# Designing an antibody against ribonuclease VapC

The antibody Fv studied here covers two helical stretches of bacterial ribonuclease VapC and their neighbouring loops. This surface mixes nonpolar patches with glutamates and arginines.

Target sequence: MILRFLLDTNIVSAPVSIRPDPEIVRRIEQHAHECAIGAPVWHELVYGCRRLPRGRRRTALEAYLEEVVRASFPILAYDEAAAAWHGAERARLEELGAAAPYVDGQIAAIARTKGLTLVTANTKDFTRFSELDVEDWSRRRRR

Starting design: VH: QVQLVQSGAEVKKPGASVKVSCKAFGYYFKLSNIHWVRQAPGQGLEWVGWIRPVTGKTNYAQKFQGRVTMTRDTSISTAYMELSRLRSDDTAVYYCARPYGWFTGLDIWGQGTMVTVSS VL: DIQMTQSPSSVSASVGDRVTIACRASESIDDDLNWYQQRPGKAPQLLIYAADALQSGVPSRFSGSGSGTDFTLTINSLQPEDFATYYCQQGYSTPYTFGGGTKLEIK

HC and LC mark the antibody's heavy and light chains, and numbering runs sequentially along each chain. Every structure and binding verdict here comes from computation, not experiment.

## Design 1

Problem: HC V54 rests against target E67 and HC T104 against target P20, while LC Y49 grazes target I18, R19 and P20. Does HC V54L + HC T104N + LC Y49I tighten predicted binding?

Solution: No, predicted binding is far weaker. No reliable pose emerges, so no single substitution can be blamed.

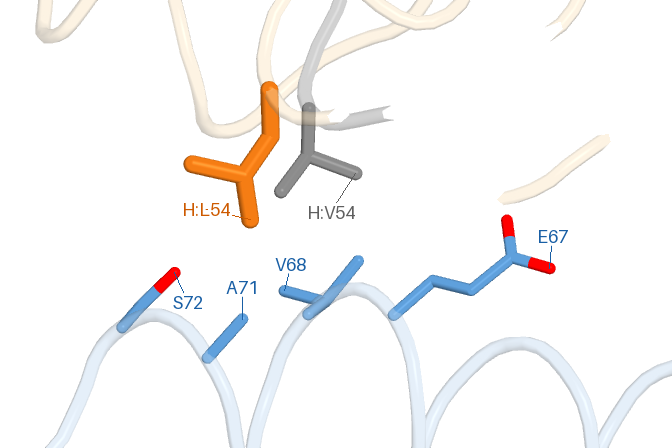
HC V54L is shown with the old side chain gray, the new one orange, and target E67, V68, A71 and S72 blue. The close-ups each come from a single predicted structure, whose polar contacts are dashed; the text counts only contacts that most of the models share.

## Design 2

Problem: HC K57 forms a salt bridge with target E67. Would HC K57Y improve the starting design?

Solution: No, a large setback is predicted. The pose is uncertain, but losing a positive charge beside the glutamate is a plausible cause.

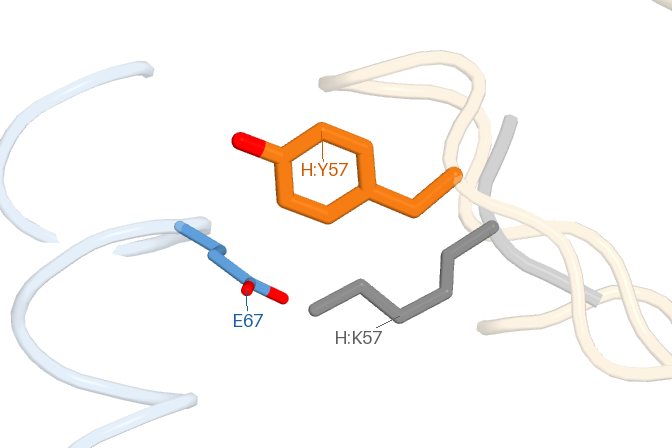
HC K57Y appears beside target E67.

## Design 3

Problem: HC R52 also pairs its charge with target E67. Does HC R52Y help or harm?

Solution: It greatly harms predicted binding, leaving no dependable pose. A neutral ring probably cannot replace the salt bridge.

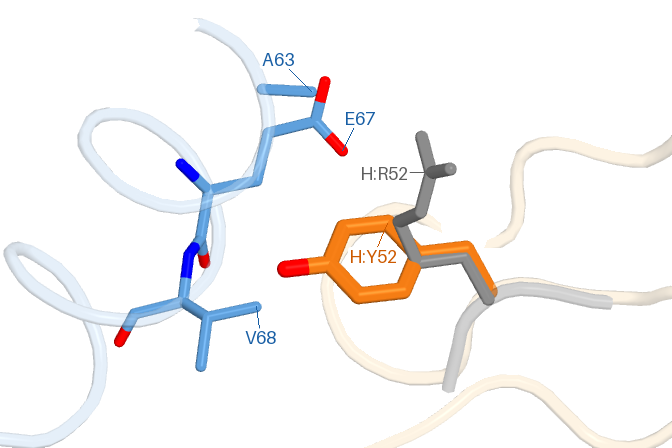
HC R52Y is overlaid on the earlier pose near target A63, E67 and V68.

## Design 4

Problem: HC F103 lies against target V16, I18, R56, R57 and A60. HC R52 bridges to target E67, and LC Y49 brushes target I18 through P20. Does HC R52Y + HC F103Y + LC Y49D bind more tightly in the model?

Solution: No, modelled binding is much looser and the pose unresolved. HC R52Y is damaging alone, so the other two substitutions cannot be judged.

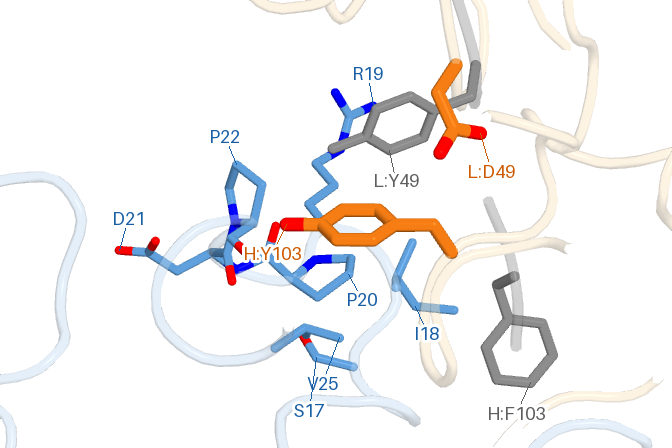
HC F103Y and LC Y49D are overlaid on the earlier pose near target S17 through P22.

## Design 5

Problem: HC T55 leans on target E67. Would switching to HC T55S be an improvement?

Solution: Yes, a predicted improvement, making this the best design so far. Serine keeps the contact and adds a hydrogen bond to target E67, while HC Y100 gains one to the backbone of target P20. Without threonine's methyl group, the hydroxyl may orient more freely.

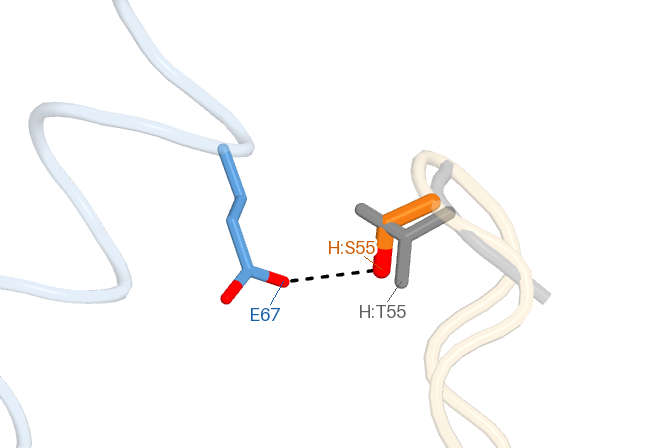
HC T55S appears beside target E67.

## Design 6

Problem: HC Y28, in the first heavy-chain binding loop, sits against target E29, A32 and S72. Is HC Y28F helpful or harmful?

Solution: It helps predicted binding and is carried forward with HC T55S. Phenylalanine touches the same residues, while HC W102 loses its packing against target P15. The contacts do not explain the gain, though a ring without a hydroxyl may be easier to bury.

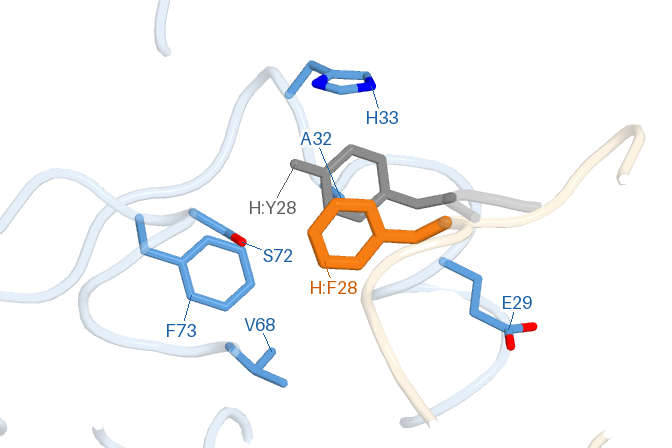
HC Y28F is shown with target E29, A32 and S72.

## Design 7

Problem: HC F28 now covers target E29, A32 and S72. Is HC F28H expected to bind more tightly than the best design so far?

Solution: No, it is expected to bind far less tightly. Histidine retains only target A32, HC L31 shifts from target P15 to I28, and HC V54 loses target A71. The smaller, more polar ring probably fills this patch poorly.

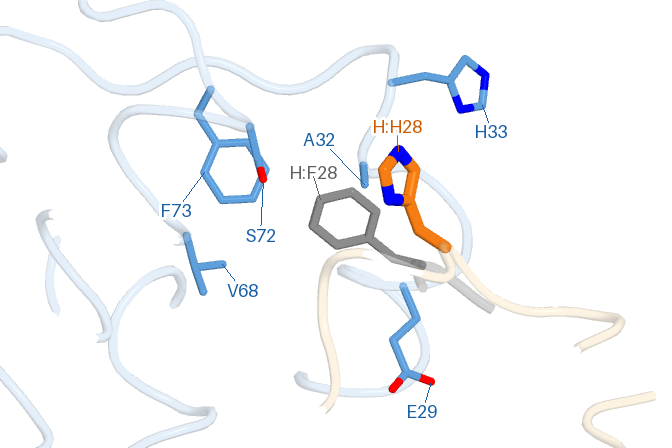
HC F28H is shown with target E29, A32 and S72.

## Design 8

Problem: HC F28 touches target E29, A32 and S72. HC Y100 contacts target P20, P22 and V25, and the backbone of LC A50 hydrogen-bonds to target R19. Would HC F28W + HC Y100I + LC A50E be an upgrade?

Solution: No, the prediction is a major setback with no trustworthy pose. Reshaping two aromatic contacts may spoil the fit, but the substitutions' effects cannot be separated.

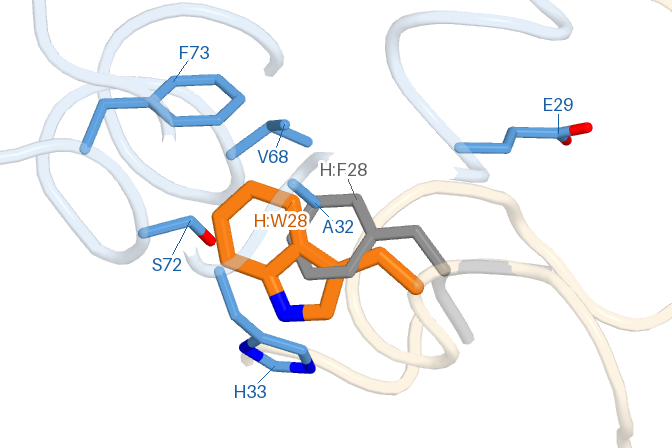
HC F28W is overlaid on the earlier pose near target E29, A32 and S72.

## Design 9

Problem: HC Y100, in the third heavy-chain binding loop, lies across target P20, P22 and V25 and hydrogen-bonds to the P20 backbone. Does HC Y100H help or hurt?

Solution: It badly hurts predicted binding, and the antibody cannot be placed reliably. The prolines and valine likely prefer tyrosine's broader, more hydrophobic ring.

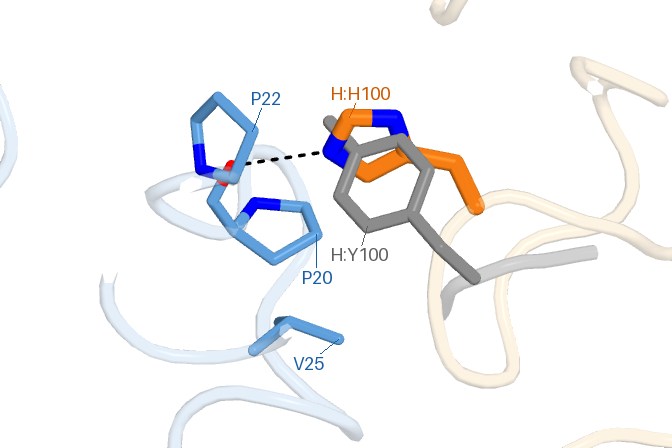
HC Y100H appears with target P20, P22 and V25.

## Design 10

Problem: HC F28V removes the ring that meets target E29, A32 and S72. Does modelled binding tighten?

Solution: No, it weakens sharply in the model. Valine reaches only target A32. HC V54 loses target A71, and HC W102 replaces HC L31 against target P15. Nonpolar character apparently is not enough without size and reach.

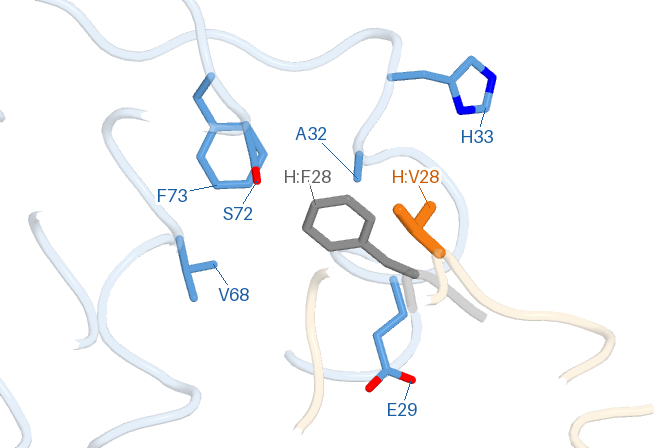
HC F28V is shown with target E29, A32 and S72.

## Design 11

Problem: HC G26 makes no lasting contact, HC Y100 covers target P20, P22 and V25, and LC A53 grazes target R19. Would HC G26T + HC Y100H + LC A53S improve on the best design so far?

Solution: No, it is computed to be far worse, with no settled pose. HC Y100H alone could account for that, masking any effect of its companions.

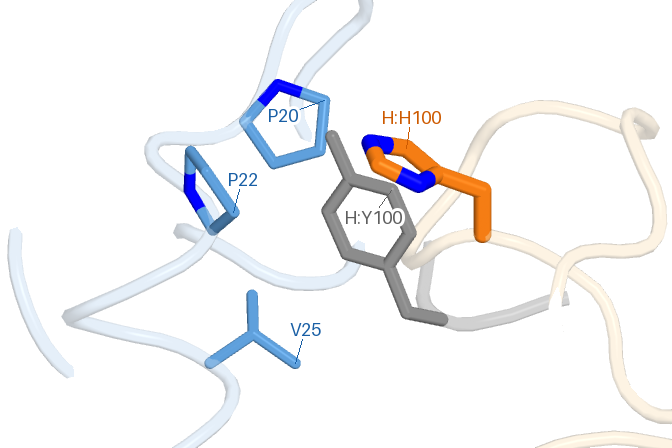
HC Y100H is overlaid on the earlier pose near target P20, P22 and V25.

## Design 12

Problem: HC F28R puts a positive charge where the ring contacts target E29, A32 and S72. Does that help or harm?

Solution: It severely harms predicted binding and yields no credible pose. Despite the nearby glutamate, this patch seems to prefer a flat, nonpolar side chain.

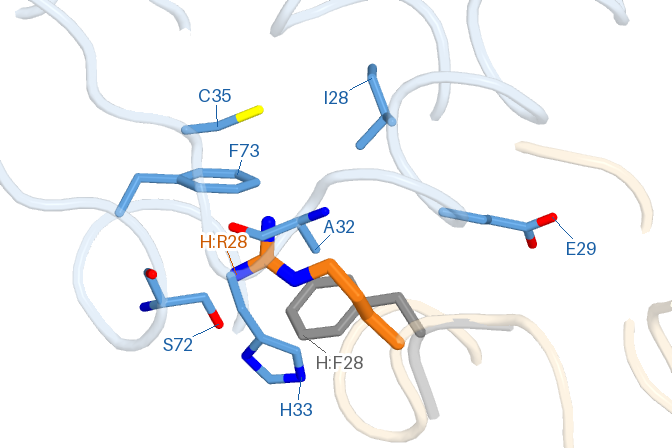
HC F28R is overlaid on the earlier pose near target I28, E29, A32 and S72.

## Design 13

Problem: HC G26, HC S32 and LC Q55 all lack consistent target contacts. Does HC G26T + HC S32H + LC Q55E strengthen predicted binding?

Solution: Yes, predicted binding is tighter, and all three join the best design so far. HC T26 hydrogen-bonds to target E29, HC H32 skims target V25, and LC E55 makes no stable contact. HC F28 gains target I28 and V68, HC Y27 moves from target E29 to Q30, and HC Y100 loses its hydrogen bond. The new bond and broader packing may explain the gain, though this design cannot apportion credit.

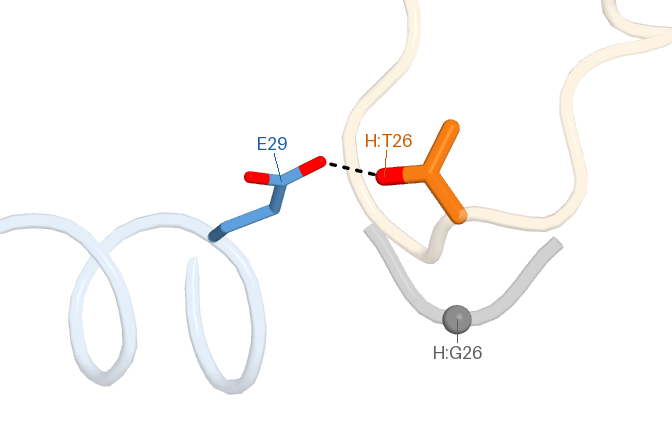
HC G26T appears beside target E29.

## Design 14

Problem: HC S55 now hydrogen-bonds to target E67 through both backbone and side chain. Would the reversal HC S55T be an improvement?

Solution: No, it is a predicted setback. Threonine touches target E67 without either bond, HC V54 loses target A71, and LC Y49 loses target R19. As design 5 suggests, the methyl group probably hinders bonding.

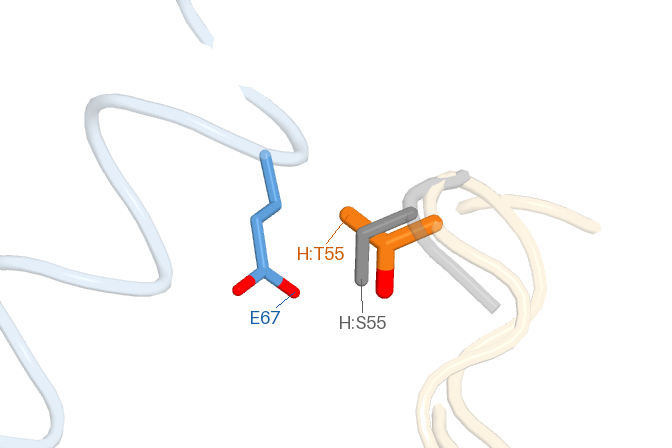
HC S55T appears beside target E67.

## Design 15

Problem: HC F28 nestles among target I28, E29, A32, V68, S72 and F73. HC V54 touches target E67 and A71, and LC A53 brushes target R19. Does HC F28L + HC V54K + LC A53Y help or harm?

Solution: It greatly harms predicted binding, and the pose is unclear. Losing the ring is a plausible cause, but none of these substitutions is tested alone.

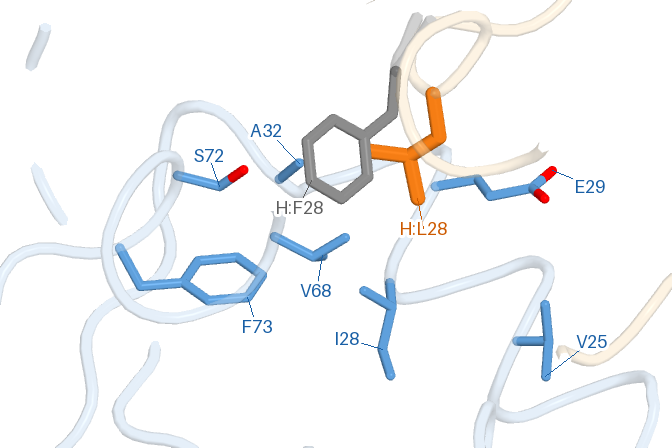
HC F28L is shown with target I28, E29, A32, V68, S72 and F73.

## Design 16

Problem: HC T26 hydrogen-bonds to target E29. Does the reversal HC T26G tighten predicted binding?

Solution: No, predicted binding weakens. The bond disappears and HC F28 loses target I28 and V68, although HC H32 gains a hydrogen bond to target E29. This isolates a benefit of threonine, which may both engage the glutamate and steady the loop.

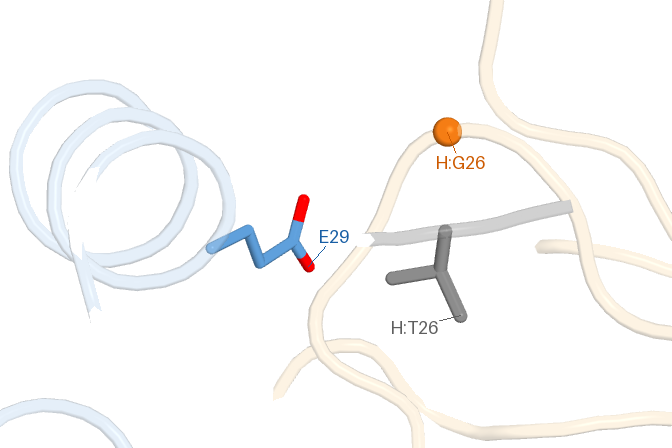
HC T26G appears beside target E29.

## What this target wants

The overall best is design 13, carrying HC G26T + HC Y28F + HC S32H + HC T55S + LC Q55E. It is predicted to bind far better than the start, with a confidently modelled interface.

Final design: VH: QVQLVQSGAEVKKPGASVKVSCKAFTYFFKLHNIHWVRQAPGQGLEWVGWIRPVSGKTNYAQKFQGRVTMTRDTSISTAYMELSRLRSDDTAVYYCARPYGWFTGLDIWGQGTMVTVSS VL: DIQMTQSPSSVSASVGDRVTIACRASESIDDDLNWYQQRPGKAPQLLIYAADALESGVPSRFSGSGSGTDFTLTINSLQPEDFATYYCQQGYSTPYTFGGGTKLEIK

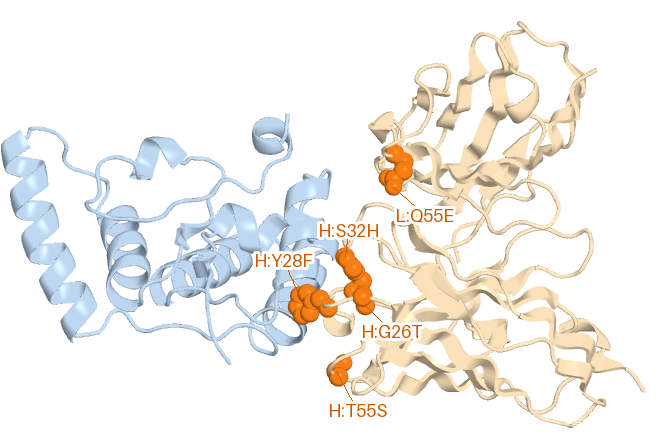
The final complex shows the target in pale blue, the binder in pale orange and the changed side chains as orange spheres.

The predictions favor nonpolar patches covered by aromatic rings: phenylalanine at HC 28, and tyrosine at HC 100 over the target's prolines. HC W102 and HC F103 cover the area around target V16 and A60, though neither is varied alone.

They also favor hydroxyls and positive charges around the glutamates. HC T26 and HC R98 engage target E29, while HC S55 and HC R52 engage target E67. Acidic LC D32 and LC D52, never varied, pair with target R56 and R19 respectively. The separate value of HC H32 and LC E55 remains unknown.

The predictions argue against smaller or charged side chains at HC 28, histidine at HC 100, glycine at HC 26 and threonine at HC 55. They also disfavor tyrosine in place of HC R52 or HC K57, even though the lysine's salt bridge is absent from the final model.